# Nanobody variants against an EFTu-like domain

The target is a bacterial translation elongation factor EFTu-like domain-containing protein, possibly just one domain of it.

Target: MGEKEIGKITHYFGHVSVGVIALTDTLKVGDTIHIKGAHDDITQTVDSMQVDHKPVVEAKPGDQVGLKVANKVHPHDKVFKSVP

Starting nanobody: DVQLVESGGGLVQPGGSLRLSCAASGFTSSIDEMGWFRQAPGKEREFIGAIIWSLGLPWYAYSEKGRFTISRDNSKNTLYLQMNSLRPEDTAVYYCAARLLDNPDDTEYDYWGQGTLVTVSS

Computed backbone of the complex, before any changes:
Amino acid sequence: MGEKEIGKITHYFGHVSVGVIALTDTLKVGDTIHIKGAHDDITQTVDSMQVDHKPVVEAKPGDQVGLKVANKVHPHDKVFKSVP
Amino acid sequence: DVQLVESGGGLVQPGGSLRLSCAASGFTSSIDEMGWFRQAPGKEREFIGAIIWSLGLPWYAYSEKGRFTISRDNSKNTLYLQMNSLRPEDTAVYYCAARLLDNPDDTEYDYWGQGTLVTVSS
């Protein structure tokens, strides 16, 4: 029961509440993520994601993934995934 | 003064393609993000997609369903929208918009173009 770092926030599209994550590990629809920074502490599930202009159910290390975030996020925020 | 000027609109048949351009000039700070919107007669303005300027990395609203491609030419300060497989329901005035890095309100675009009309009709 823990979490592992899977990437960092690189951009926030404020008008649509979408955060972009540069992934260093795998992320799947249904995962629980924790976005942490100096001013941010958000836990949410991943309901949908977009990579390379397409919705995906799985994103891989090296991908830039866009997903809806529950609150504003900031570049350099760390993103963690819950792990068993 | 900051100016965004759209071009490339016109009349096109269903199934056709069109490339829109948005030339940006007069900026006093770096562009953070640029986006494309459209407004059909009698409808609210609709977000199409945006691009992170420094990375050239686009994000699209699901409603476009993969028919449109956003790109930019950093050397010309120009944003593009490539539209393929056009349908009559794509008829609208298309607008580009820009947000600068120094804008504290990242839910709003700072600057908007005047729009270019795209008509898809047989």

Residues are numbered sequentially along each chain, not by an antibody scheme. Every structure and binding verdict here is computed, not measured.

The site spans target strands carrying H11, Y12, F13, V18 and Q64, and loops carrying G14, H15, V16, Q50, H53 and K72. Each mutant makes its swaps in the baseline, the best nanobody so far, and only an improvement is carried forward.

## 1. L55T and D106S

Binder L55 in CDR2 has no stable contact. D106 in CDR3 touches target Y12, forms a salt bridge with K72 and shares a backbone hydrogen bond with G14.

With L55T and D106S, this binder is predicted to grip the target better and becomes the baseline. T55 stays free and S106 only grazes target G14, but binder R99 and D105 gain hydrogen bonds to target Y12 and K72, while binder Y60 loses its bond to target Q50. CDR3 may settle more favorably, though neither swap can be credited alone.

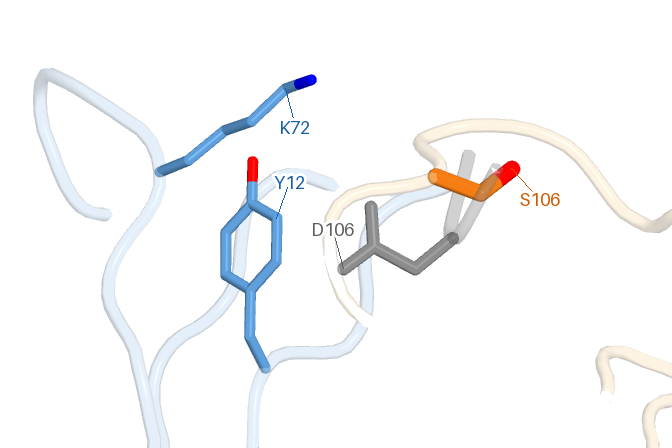
D106S beside target Y12 and K72, with the old side chain gray, the new one orange and target residues blue. Here and below, any dashes link polar atoms that lie close in one sampled model; some don't hold up in repeat predictions, and the text doesn't count them.

## 2. D32P and Y109V

Binder D32 in CDR1 grazes target H11, and Y109 in CDR3 rests against target H15.

After D32P and Y109V, predicted affinity is far lower. No reliable pose emerges. Proline may distort CDR1, and valine may be too short to replace the ring.

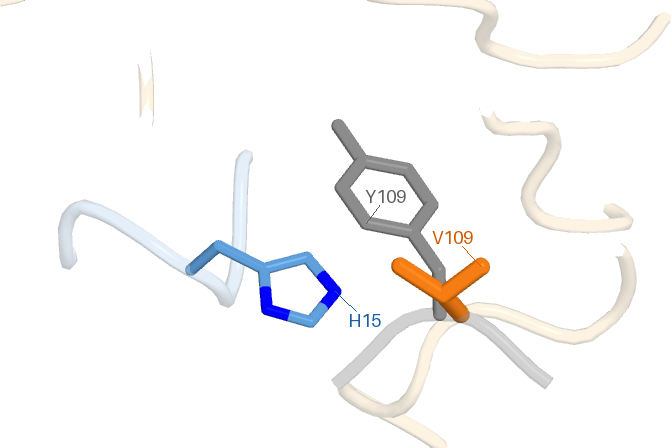
Y109V beside target H15.

## 3. D32Q and D105W

Binder D32 skims target H11. D105 hydrogen-bonds to target H74 and, through its backbone, to K72.

This mutant is modelled to bind more loosely. Q32 still skims H11, while W105 keeps the K72 bond and touches H74 without bonding to it. That lost polar contact may contribute.

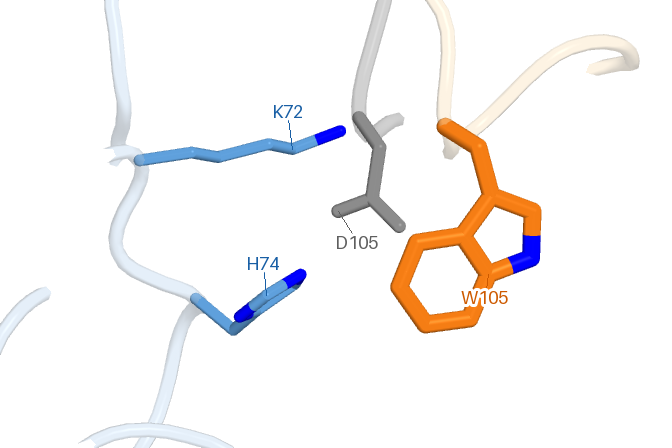
D105W beside target K72 and H74.

## 4. I52V

Binder I52 in CDR2 lies against target H11 and F13.

The computed interface for I52V is likely better than the baseline's, so the swap is kept. Valine holds both contacts, and binder L57 now reaches target V20. The smaller side chain may let CDR2 sit closer.

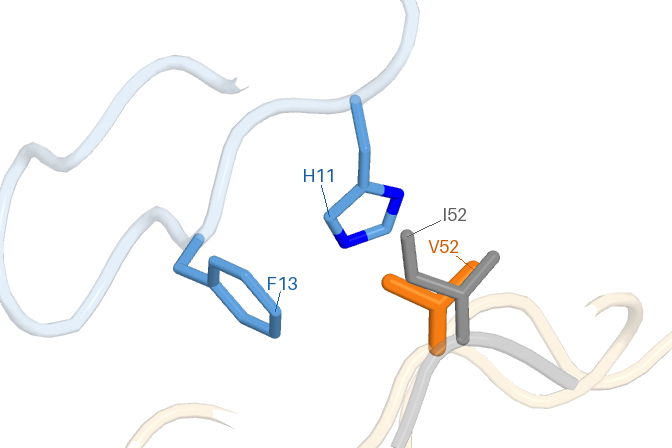
I52V beside target H11 and F13.

## 5. A50L and L57S

In CDR2, binder A50 touches target F13, and L57 touches target V20.

For A50L and L57S, the predicted call is much worse, with no dependable pose. Leucine may crowd F13, while serine offers V20 little hydrophobic surface.

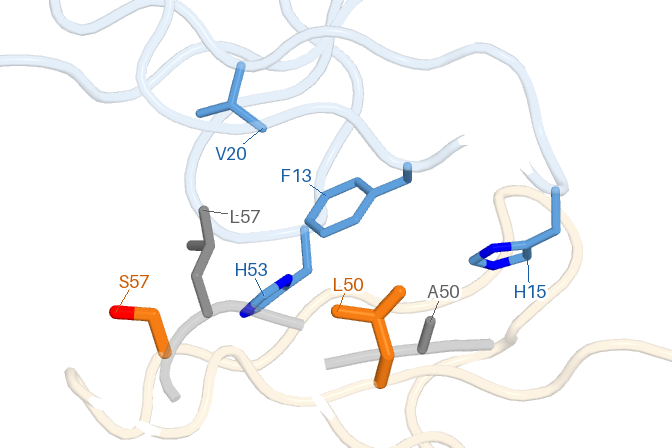
A50L and L57S with target F13, H15, V20 and H53.

## 6. D32Y and W59Q

Binder D32 brushes target H11. W59 in CDR2 covers target F13, V18, Q50 and G66.

Incorporating D32Y and W59Q is expected to reduce affinity sharply. Y32 leans on H11 and Q59 touches target F13, V16 and V18, but binder R99 loses its bond to target Y12. Glutamine probably replaces the broad indole ring poorly on this largely nonpolar patch.

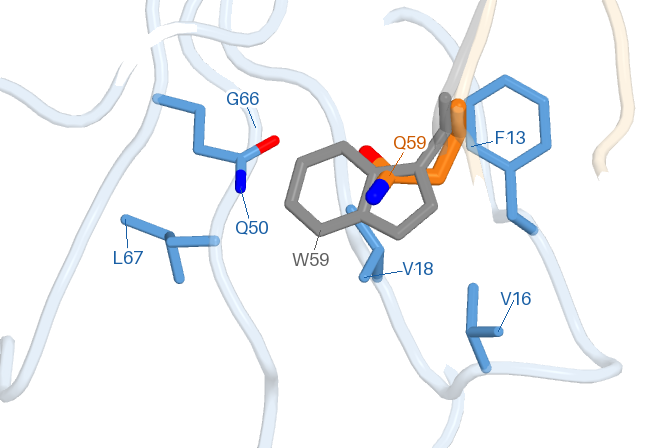
W59Q with target F13, V18, Q50 and G66.

## 7. I51P

Binder I51 in CDR2 has only marginal contact with target F13.

With I51P, the predicted grip is far worse, and no credible pose is found. Proline lacks a backbone NH and may disrupt the structure that positions binder A50 and V52.

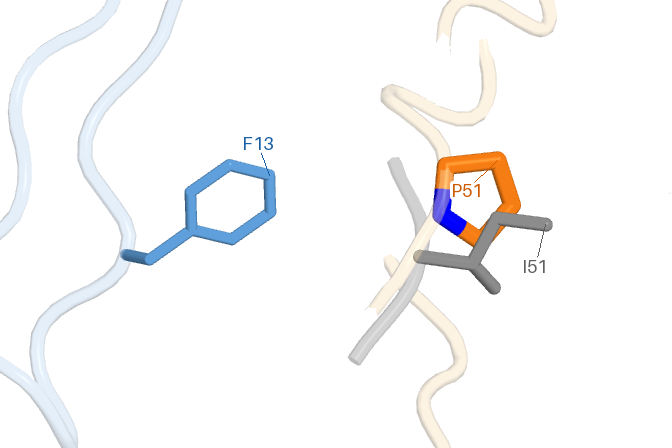
I51P beside target F13.

## 8. R99P and D105N

Binder R99 in CDR3 hydrogen-bonds to the backbone of target Y12. In this baseline, D105 only grazes target K72.

After R99P and D105N, computed affinity is lower. N105 still grazes K72, but P99 has no lasting contact. The missing hydrogen bond or a stiffer loop could be responsible.

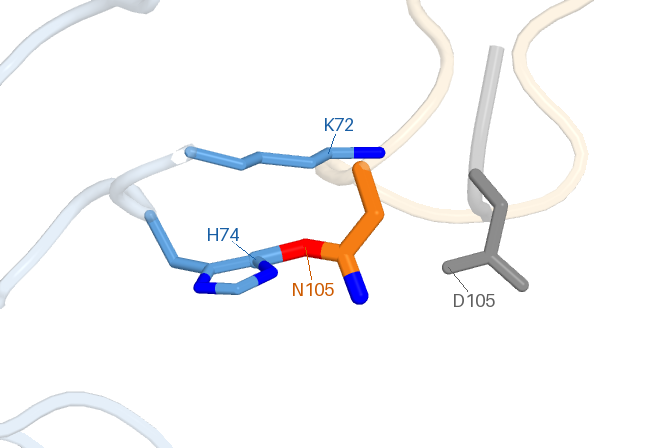
D105N near target K72 and H74, with the old binder laid onto the new pose.

## 9. L57A and T107L

Binder L57 meets target V20, and T107 in CDR3 meets target G14.

This pair is predicted to bind more loosely. A57 merely skims target F13, while the L107 backbone and binder E108 gain hydrogen bonds to target H15. Those gains apparently fail to offset the lost hydrophobic packing.

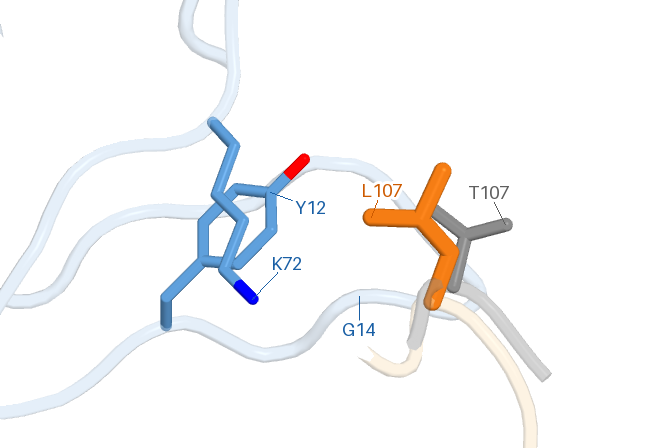
T107L with target Y12, G14 and K72.

## 10. D32K

Binder D32 sits at the fringe of target H11.

The modelled interface for D32K is likely worse than the baseline's. Lysine makes the same marginal contact, so contacts do not explain the result. The charge reversal may matter.

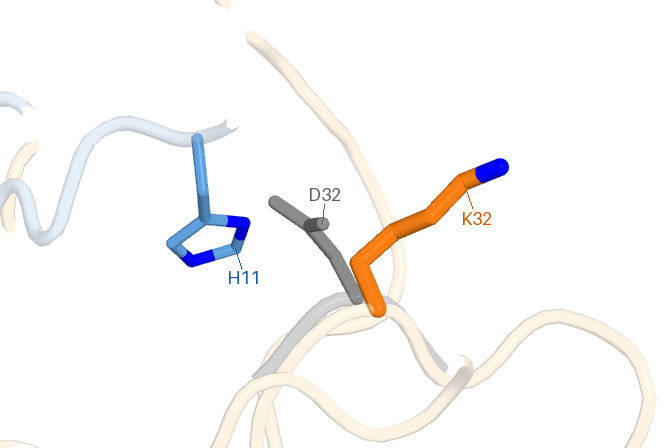
D32K beside target H11.

## 11. E33P and N103D

Binder E33 in CDR1 hydrogen-bonds to target H11 and lies against F13. N103 in CDR3 has no stable contact.

For E33P and N103D, the computed call is far worse, without a trustworthy pose. Proline is the likelier cause, since it removes a hydrogen-bonding side chain and constrains the backbone.

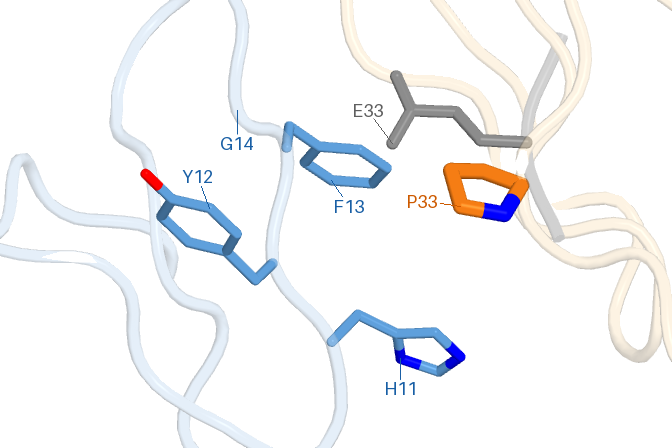
E33P with target H11, Y12, F13 and G14.

## 12. D32R and Y109L

Binder D32 grazes target H11, while Y109 presses on target H15.

Incorporating D32R and Y109L is predicted to reduce affinity greatly. R32 now rests on H11 and binder T107 on target Y12, but L109 scarcely reaches H15. That histidine may prefer a flat aromatic partner, and a positive charge at binder position 32 may add to the cost.

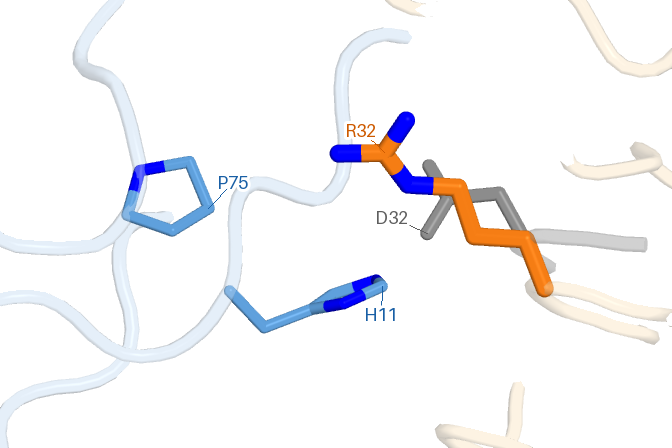
D32R with target H11 and P75.

## 13. E33W and W59E

Binder E33 bonds to target H11 and touches F13. Binder W59 spans target F13, V18, Q50 and G66.

With E33W and W59E, the modelled grip is much worse, and the pose is uncertain. The swaps probably sacrifice the H11 bond and bring a charge to a nonpolar patch.

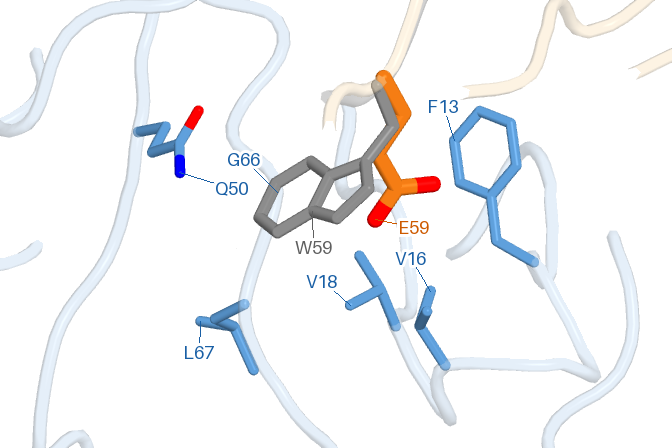
W59E laid onto the earlier design's pose, with target F13, V18, Q50 and G66.

## 14. E33V and I51G

Binder E33 engages target H11 and F13, while I51 just brushes F13.

After E33V and I51G, expected affinity is lower, and the pose shifts. V33 keeps F13 and G51 still brushes it, but the H11 bond passes to binder D32. Binder V52 loses target F13, and L57 loses target V20, suggesting that CDR2 is less well seated.

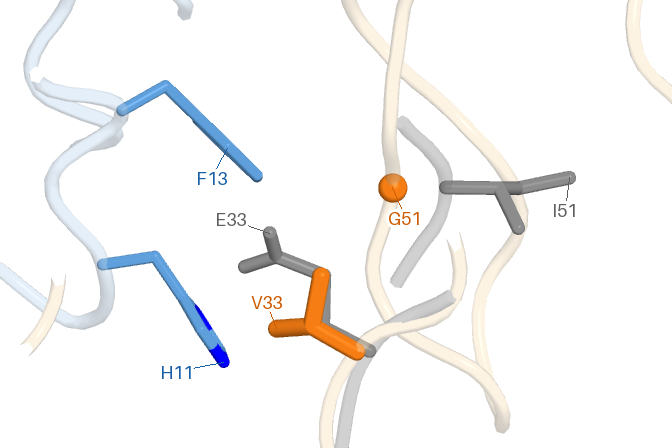
E33V and I51G near target H11 and F13, with the old binder laid onto the new pose.

## 15. E33Y

Binder E33 supplies a hydrogen bond to target H11 while flanking F13.

E33Y is predicted to bind far more loosely, with no convincing pose. This lone swap shows that the position matters, probably because glutamate suits H11 in both shape and polarity.

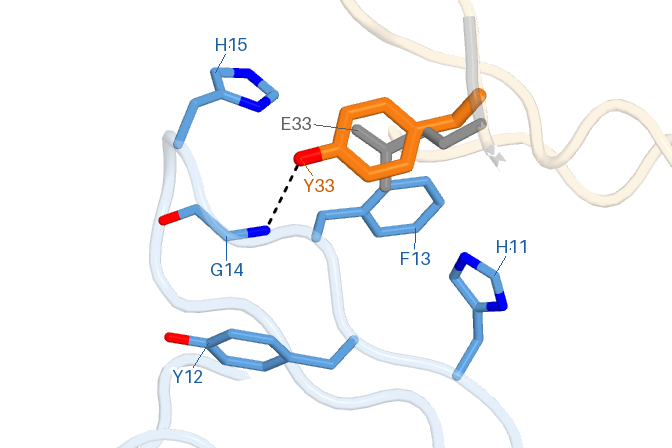
E33Y with target residues H11 through H15.

## 16. R99S and Y109Q

Binder R99 bonds to the backbone of target Y12, and Y109 sits against target H15.

The predicted interface for R99S and Y109Q is likely far worse than the baseline's. Neither new residue holds a contact, and the pose shifts. Binder E108 reaches target K72, but framework F47 leaves target H15. CDR3 seems to have lost two anchors.

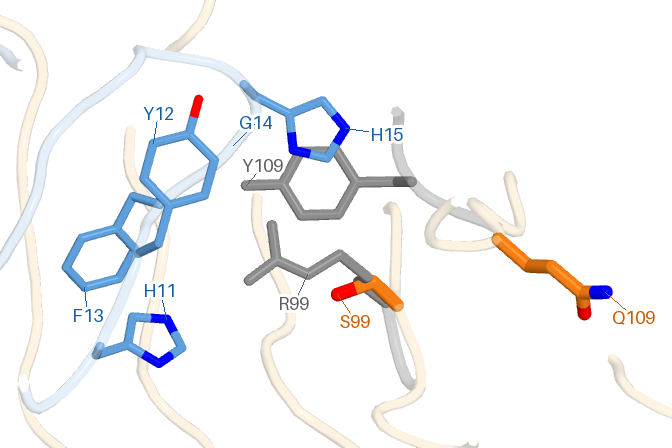
R99S and Y109Q with target residues H11 through H15.

## 17. L57F and P58Q

Binder L57 touches target V20. Its CDR2 neighbor P58 rests on target H53 and makes a backbone hydrogen bond to it.

For L57F and P58Q, the predicted call is better, and both swaps are kept. F57 spreads over target F13, V20, Q64, V65 and G66, while Q58 touches H53 without the bond. Binder W59 adds target L67, and binder Y60 and T107 gain backbone bonds to target Q50 and H15. The ring plausibly covers the strands more fully, though its effect is not isolated.

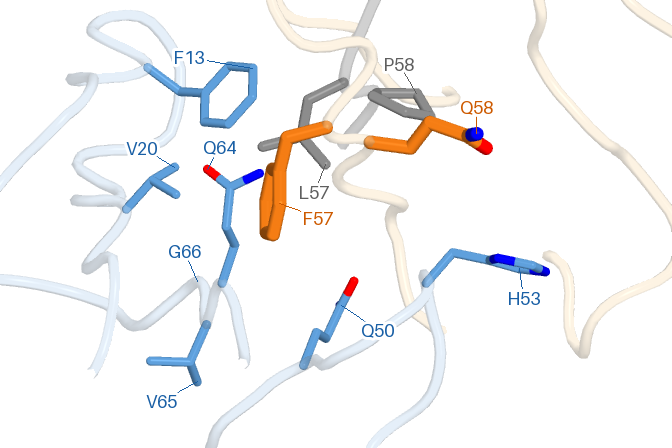
L57F and P58Q with target F13, V20, H53, Q64, V65 and G66.

## What the target wants

The best design carries I52V, L55T, L57F, P58Q and D106S. It is predicted to bind far better than the start, with moderate confidence in its interface.

Best design: DVQLVESGGGLVQPGGSLRLSCAASGFTSSIDEMGWFRQAPGKEREFIGAIVWSTGFQWYAYSEKGRFTISRDNSKNTLYLQMNSLRPEDTAVYYCAARLLDNPDSTEYDYWGQGTLVTVSS

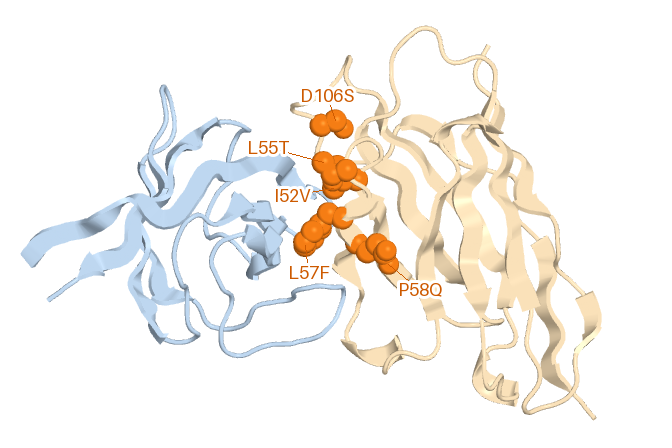
The final complex, with the target pale blue, the binder pale orange and the changed side chains as orange spheres.

The predictions favor enclosing target F13 with compact side chains at binder positions 50 and 52 and broad aromatics at 57 and 59. Around this core, they favor binder E33 bonding to target H11, binder R99 bonding to the target Y12 backbone, and binder Y109 joining framework F37 and F47 around target H15. A salt bridge from binder position 106 appears dispensable.

They disfavor proline at binder position 51 and tyrosine at 33. Mutants that shrink 57, make 59 polar or remove the ring at 109 also fare worse, although each carries a second swap. Binder D32 is best left alone despite its slight contact, and in particular should not be given a positive charge.